# Designing a minibinder for archaeal ribosomal protein uL24

A surface rich in arginine and lysine poses a mixed chemical problem: these side chains end in positive charges, but their stems are long and nonpolar. At this site on the archaeal large ribosomal subunit protein uL24, they lie among aromatic and aliphatic residues, so a binder meets charge and oily surface side by side.

Target sequence: MVTSSQPRKQRKYRYNAPLHIKSKFMTANLSEDLKKKYSKRSARVIVGDVVKIMRGDHAGTEGKVREVDVKREHVTVEGVSVAKADGKEEARPIHPSNLMITKLNLEDEKRVASLERK

Starting binder, 64 residues: SELRESMAEFMEYDRMLRNLRRELRDNPYLSSFMRRMNRAMIRMLESILREVRREIAAIRRAMQ

Folding the sequences together gives this model.
């Protein structure tokens, strides 16, 4: 006998649909060179992209994207952290709207195809 | 255990809800589309949390 209803699983499905849509909007502006190369203003940020922080306390800092958290709408960048009171360093989460992509991670062929498509 | 799993689920969705509310209040760069999505997700999370709270209560009653 197969149980078709699992409340925890059904709640997860309910929540995941909006997250999928939100992930399409986890985008950051491309640098001028990249805009010219791909004829696009922005791209979805992925791990391994090199980004420059455009606003806030860390403005001007450049680093590689370490984590993309769609649920919290945050990105963490290598070398961008804050020291906690307990002496432990914690990566500072940054919203993608405050980033500029300066170098794209092109290891994923699907991403390359997407970037080259109009 | 079932209780521990349900409490963990509650805490996860509660954290997501708090983060969405903070983002709407504090982030001036959200587009209007993203604001609408966040508000809809807040309503969905509120409903989910009511469901999980009821399940936790039922589990606790069954353990007595």
């Amino acid at each position: 006998m197969v149980t078709s209803s699992q409340p925890r699983k059904q709640r997860k499905y309910r929540y995941n649909a909006p997250l999928h849509i939100k992930s399409k909007f986890m985008t950051a502006n491309l640098s001028e060179d990249l805009k010219k190369k791909y004829s696009k203003r922005s791209a979805r940020v992925i791990v391994g992209d090199v980004v420059k922080i455009m606003r806030g306390d860390h403005a001007g800092t450049e680093g590689k994207v370490r984590e993309v958290d769609v649920k919290r709408e945050h990105v963490t960048v290598e070398g961008v952290s804050v020291a906690k009171a307990d002496g432990k360093e914690e990566a500072r989460p940054i919203h993608p709207s405050n980033l500029m992509i300066t170098k794209l991670n092109l290891e994923d062929e699907k991403r390359v195809a997407s970037l080259e498509r109009k | 255990s079932e209780l521990r799993e349900s409490m963990a689920e509650f805490m996860e969705y509660d954290r997501m809800l708090r983060n969405l509310r903070r983002e709407l209040r504090d982030n001036p760069y959200l587009s209007s589309f993203m604001r609408r999505m966040n508000r809809a997700m807040i309503r969905m999370l509120e409903s989910i949390l009511r469901e999980v709270r009821r399940e936790i209560a039922a589990i606790r009653r069954a353990m007595q």

All structures and binding effects here are computed rather than measured, and may be mistaken. Each mutant is compared with the reference, the best design so far, which at first is the starting binder. Edits always refer to the binder.

## Helical faces and the connecting loop

E51K reverses the charge of Glu51, in the binder's second helix, which forms salt bridges with target Arg11 and Arg14. The modelled interaction gets much weaker, and no reliable binding pose emerges. Lysine probably faces repulsion where glutamate found attraction.

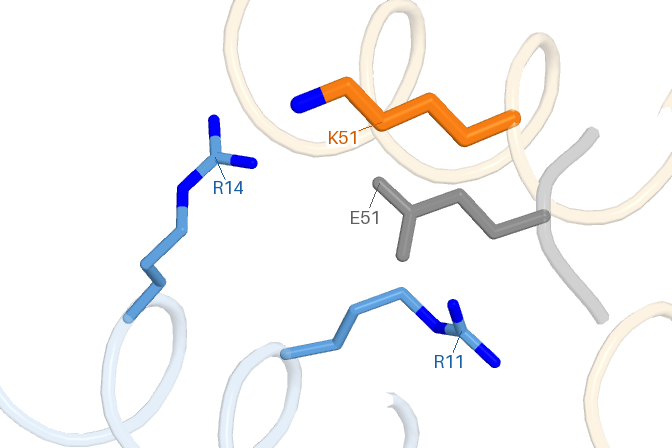
E51K beside target Arg11 and Arg14, with the old side chain gray, the new one orange and target residues blue. These views use one predicted model apiece and draw its polar contacts as dashes; a bond that most other predictions lack is treated as absent in the text.

M34E puts an acid in place of Met34, a second-helix residue resting against target Lys22 and Glu73. The mutant comes out behind in the prediction, with its placement uncertain. Lost nonpolar packing and a negative charge near Glu73 may both contribute.

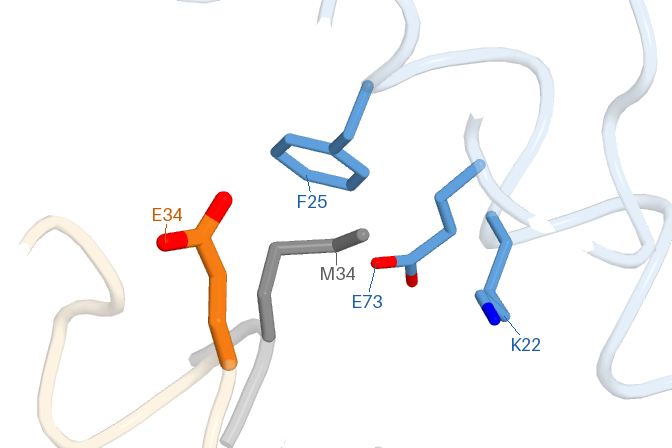
M34E laid onto the earlier design's pose, with target Lys22, Phe25 and Glu73.

In the binder's loop, Y29W enlarges Tyr29, which only grazes target Arg55, Ser97 and Asn98. The edit is predicted to be harmless. Tryptophan lies against Arg55, apparently to little benefit, and is not kept.

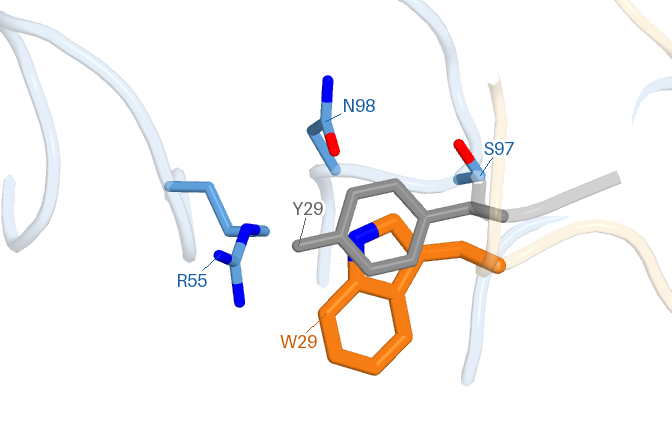
Y29W with target Arg55, Ser97 and Asn98.

Met41, midway along the second helix, nestles among target Tyr15, Pro18, Leu19 and Lys22. Replacing it through M41N is computed to be unfavorable and leaves the pose in doubt. Asparagine is likely too short and polar for this largely hydrophobic patch.

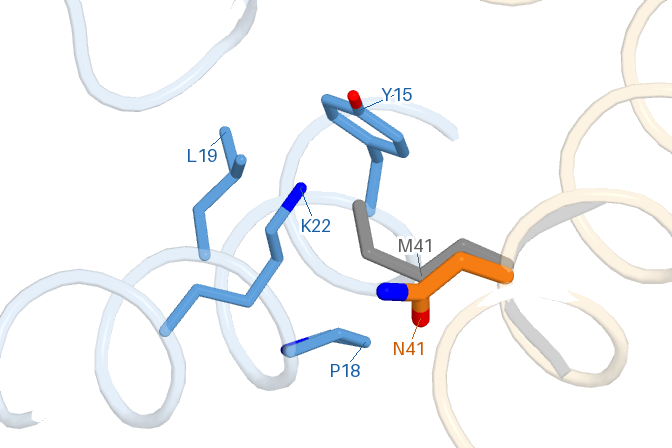
M41N laid onto the earlier design's pose, with target Tyr15, Pro18, Leu19 and Lys22.

One turn along, M44F swaps in a ring for Met44, which contacts target Arg14, Tyr15 and Pro18. The edit is predicted to destabilize the complex, and the binder has no well-defined placement. A rigid ring may not fit where flexible methionine does.

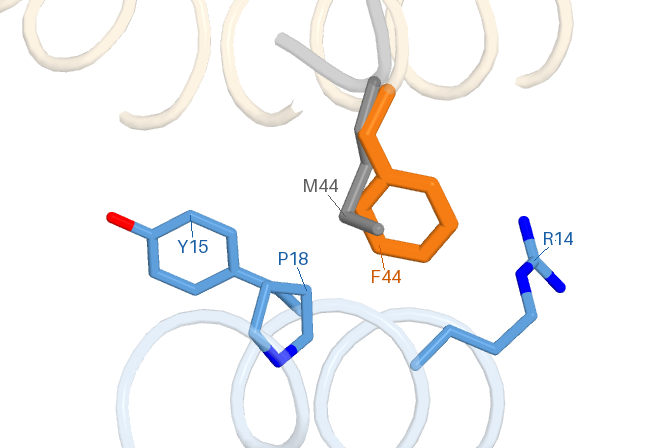
M44F with target Arg14, Tyr15 and Pro18.

S6G removes the first-helix side chain of Ser6, a hydrogen-bond partner of target Arg8. The modelled interaction is about unchanged. Glycine makes no lasting target contact and binder Met37 leaves target Pro18, so neither contact seems essential. The reference keeps serine.

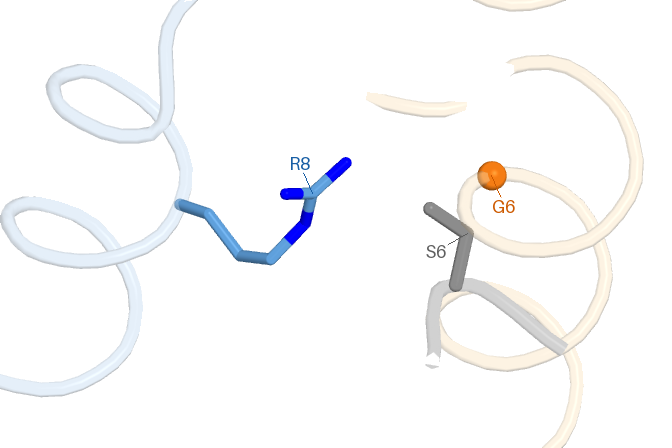
S6G with target Arg8.

M37Q gives a polar tip to position 37, where second-helix methionine leans on target Pro18 and Ile21. This is predicted to be harmful, and no dependable pose is found. Glutamine is similar in length, which points to polarity as the likely problem.

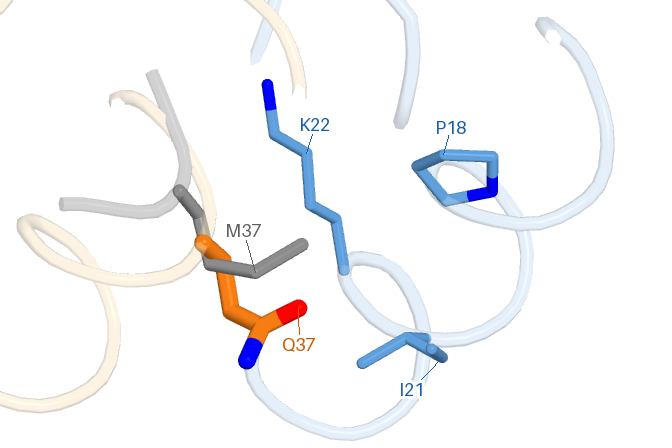
M37Q with target Pro18, Ile21 and Lys22.

## Around target Tyr15

M16H replaces Met16, which packs against target Tyr15 from the first helix. The modelled interaction gets stronger, and this mutant becomes the reference. Histidine touches Tyr15 and Lys71 and hydrogen-bonds to both, in the latter case through the target's backbone. Binder Glu2 also bonds to target Ser4, while binder Met37, Met41 and Met44 give up some packing. A ring that can both pack and hydrogen-bond plausibly suits tyrosine, which does the same.

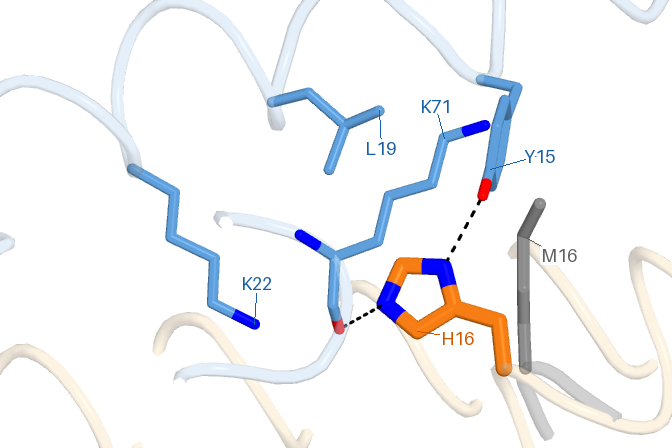
M16H with target Tyr15, Leu19, Lys22 and Lys71.

Leu45 meets target Tyr15 from the second helix, and L45A trims it to a methyl group. The prediction puts this mutant behind. Alanine hardly reaches the ring, and binder Glu2 loses target Ser4. The nearby methionines regain their packing, but this apparently cannot replace leucine's bulk.

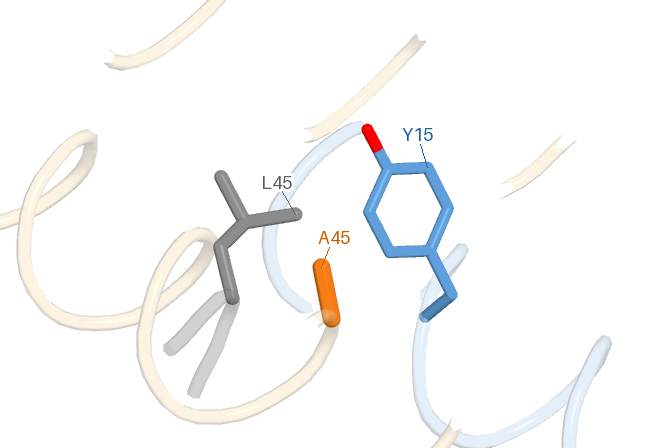
L45A with target Tyr15.

I48V takes one carbon from Ile48, which lies against target Arg11 farther along that helix. The mutant comes out level in the prediction and is not retained. Valine still packs against Arg11, which may be enough, although binder Glu2 and Met44 lose contacts.

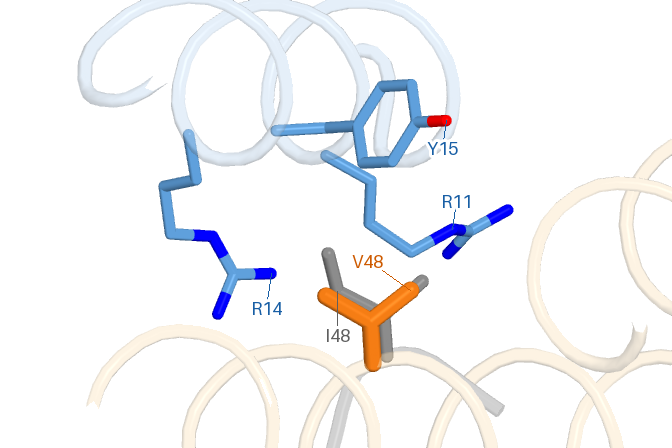
I48V with target Arg11, Arg14 and Tyr15.

L20V shortens Leu20, a first-helix residue that just brushes target Lys22 and Glu73. The edit is computed to be unfavorable. Valine has no persistent target contact, and the hydrogen bonds from binder His16 to target Lys71 and binder Glu2 to target Ser4 disappear. Leucine may help position the helix, as valine is less suited to helices.

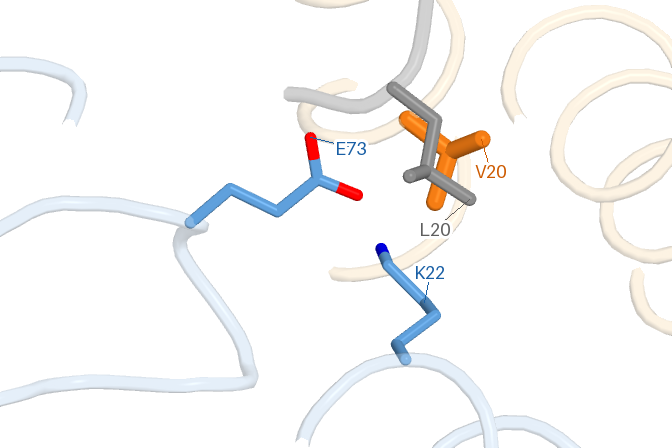
L20V with target Lys22 and Glu73.

## Charged edges and the patch around target Lys22

E55L makes Glu55, a second-helix salt-bridge partner of target Arg11, nonpolar. It is predicted to destabilize the complex severely, leaving no trustworthy pose. Simply removing the acid, without reversing its charge, appears costly here.

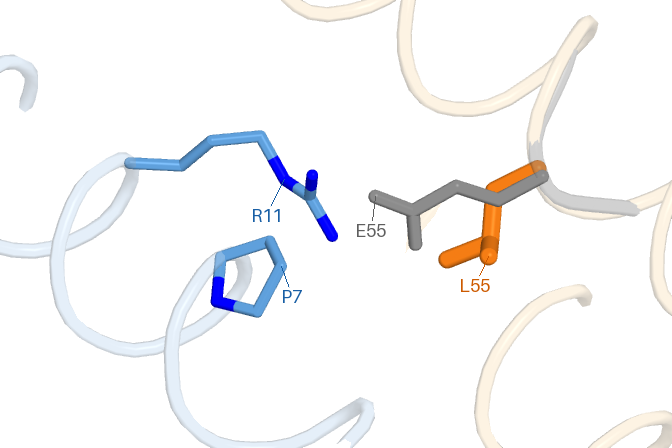
E55L laid onto the earlier design's pose, with target Pro7 and Arg11.

Y29D puts a short acid in the loop, where Tyr29 now rests on target Arg55. The prediction shows little difference, and tyrosine stays. Aspartate only skims target Ser97 and Asn98, suggesting that the Arg55 contact is worth little.

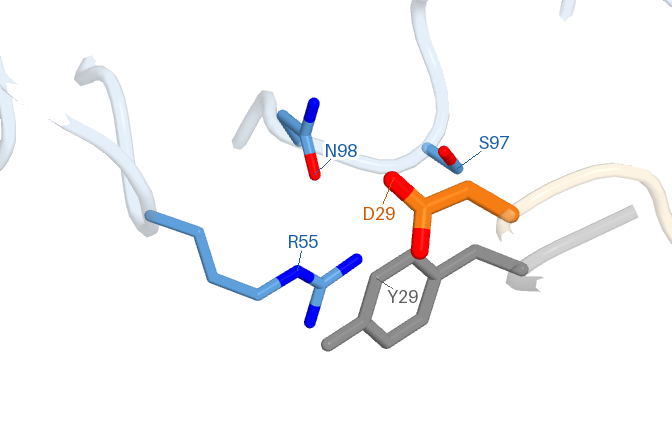
Y29D with target Arg55, Ser97 and Asn98.

M34F brings an aromatic ring to Met34, which in this reference contacts target Lys22 and Phe25. The mutant comes out far ahead in the prediction and takes over as the reference, carrying M16H with it. Phenylalanine packs among target Lys22, Met26, Val70 and Glu73. New hydrogen bonds link binder Tyr13 and Asn27 to the backbones of target Lys12 and Arg72, respectively, and the backbone of binder Tyr29 to target His95. Binder Arg15 is no longer near the like-charged target Arg72, while the bonds from binder Glu2 to Ser4 and His16 to Lys71 are lost. Together with M34E, this suggests a hollow that favors nonpolar bulk, and filling it may reseat the binder.

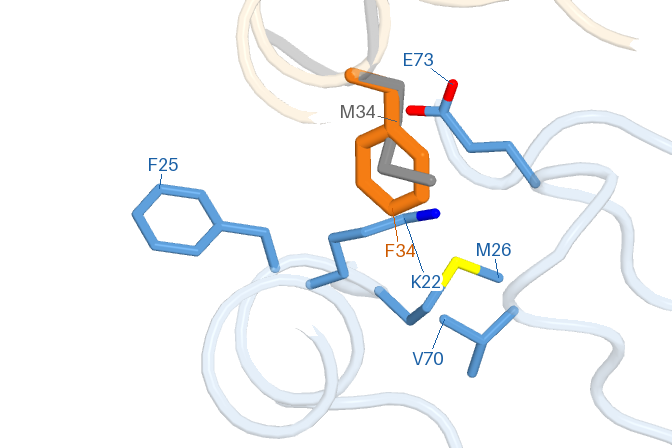
M34F with the old binder laid onto the new pose, and target Lys22, Phe25, Met26, Val70 and Glu73.

I48F puts a ring in place of Ile48, which packs against target Arg11. The modelled interaction weakens. Phenylalanine reaches Arg14 and Tyr15 as well, but binder Tyr13 and Tyr29 lose their hydrogen bonds to target Lys12 and His95. Since valine was tolerated, the extra bulk may be nudging the binder out of place.

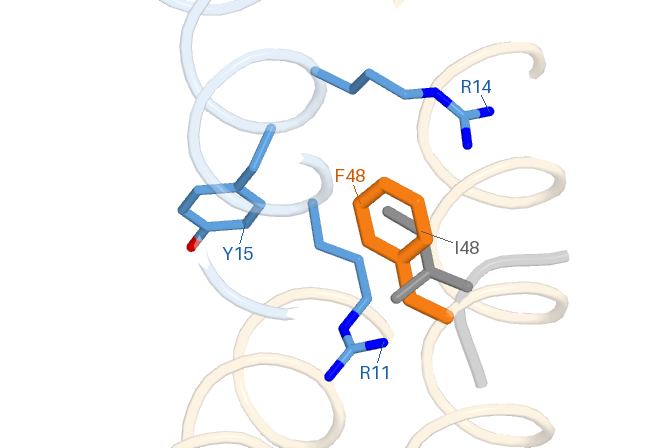
I48F with target Arg11, Arg14 and Tyr15.

E9K reverses Glu9, the first-helix acid that pairs with target Arg8 and Arg11. The edit is predicted to be very harmful, and no convincing pose remains. As at position 51, a positive charge between arginines is the likely cause.

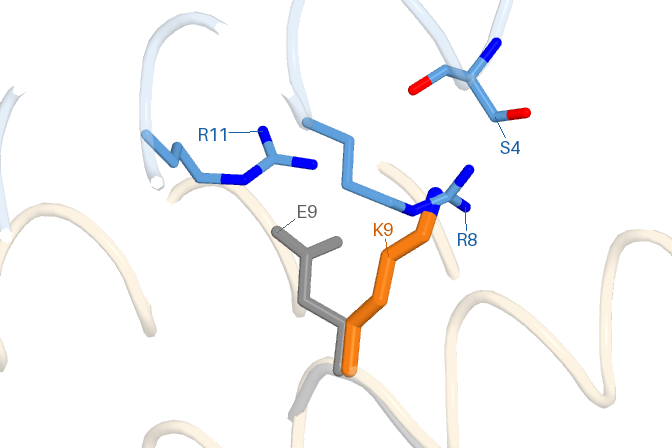
E9K laid onto the earlier design's pose, with target Ser4, Arg8 and Arg11.

## The loop's surroundings and the Arg11 flank

E23D keeps the charge but removes a methylene from Glu23, which lies against target Arg72 near the end of the first helix. This is computed to be highly unfavorable. Aspartate makes only glancing contact with target Lys71 and Arg72, and binder Tyr29 loses its bond to His95. Reach seems to matter, and aspartate's poorer fit in helices may add to the cost.

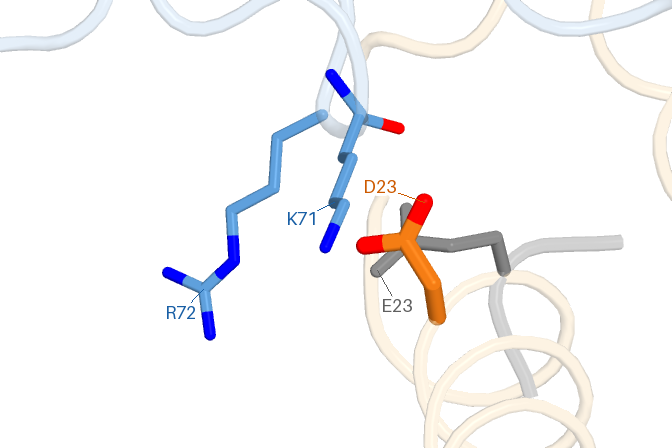
E23D with target Lys71 and Arg72.

Y29M puts a flexible chain at loop residue Tyr29, whose backbone currently hydrogen-bonds to target His95. The edit is predicted to stabilize the complex and joins M16H and M34F in the reference. Methionine trades that bond for packing against target His74, Pro93, Ile94 and His95, probably fitting a surface that tyrosine does not. Tryptophan and aspartate were tried before M34F changed the loop's contacts, so they are not direct comparisons.

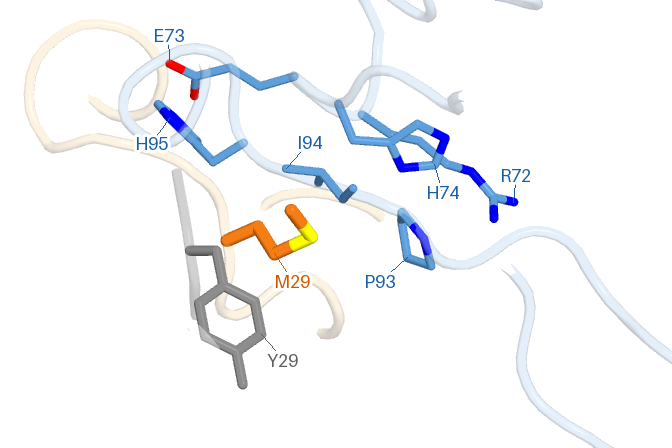
Y29M with target Arg72, Glu73, His74, Pro93, Ile94 and His95.

On this reference, I48F again replaces the isoleucine lying against target Arg11. The mutant falls behind in the prediction. The ring spreads over Arg11, Arg14 and Tyr15, and binder Glu12 gains a hydrogen bond to Tyr15. However, binder Met44 leaves target Pro18 and binder Glu51 loses its salt bridge to Arg14, again suggesting crowding.

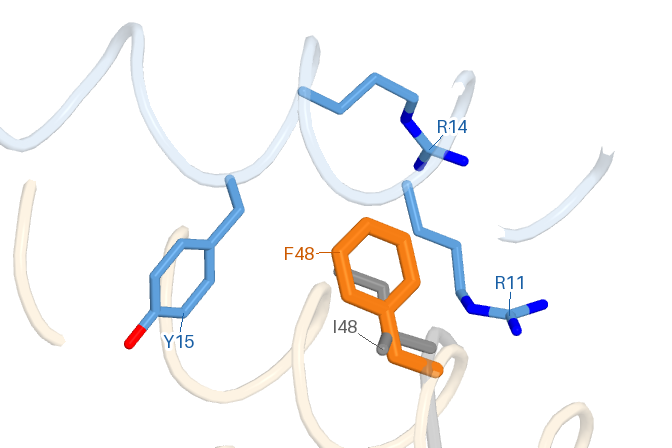
I48F in the Met29 design, with target Arg11, Arg14 and Tyr15.

## The whole interface

The best design combines M16H, M34F and Y29M. It comes out far ahead of the starting binder in the prediction, with a confidently modelled interface.

Final sequence: SELRESMAEFMEYDRHLRNLRRELRDNPMLSSFFRRMNRAMIRMLESILREVRREIAAIRRAMQ

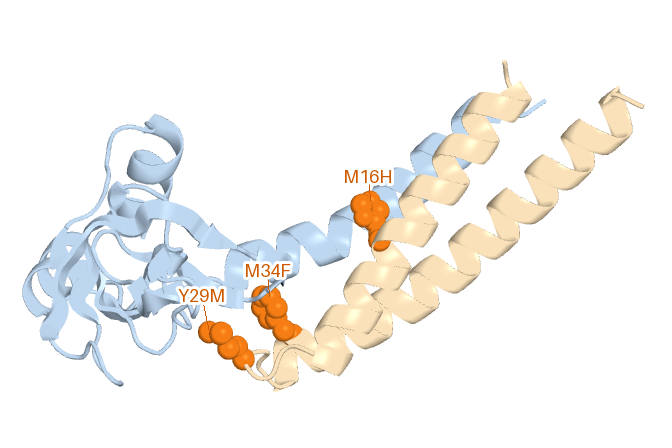
The final complex, with the target pale blue, the binder pale orange and side chains that differ from the start as orange spheres.

The predictions favor glutamates at binder positions 9, 51 and 55, facing the cluster of target Arg8, Arg11 and Arg14. They also favor glutamate's full length at 23, which forms a salt bridge with target Arg72 in the final model.

Along target Tyr15, Pro18, Leu19 and Ile21, they favor methionines at binder positions 37, 41 and 44 and leucine at 45, with histidine at 16 hydrogen-bonding to Tyr15. Phenylalanine suits position 34, against target Met26 and Val70, and alongside it methionine suits 29, against the target's Pro93 to His95 loop. Position 48 takes a modest aliphatic side chain, while Ser6 appears dispensable.

The predictions argue against removing or reversing the acids tested at the arginine cluster, placing polar side chains at 34, 37 or 41, shortening 20, 23 or 45, and putting phenylalanine at 44 or 48.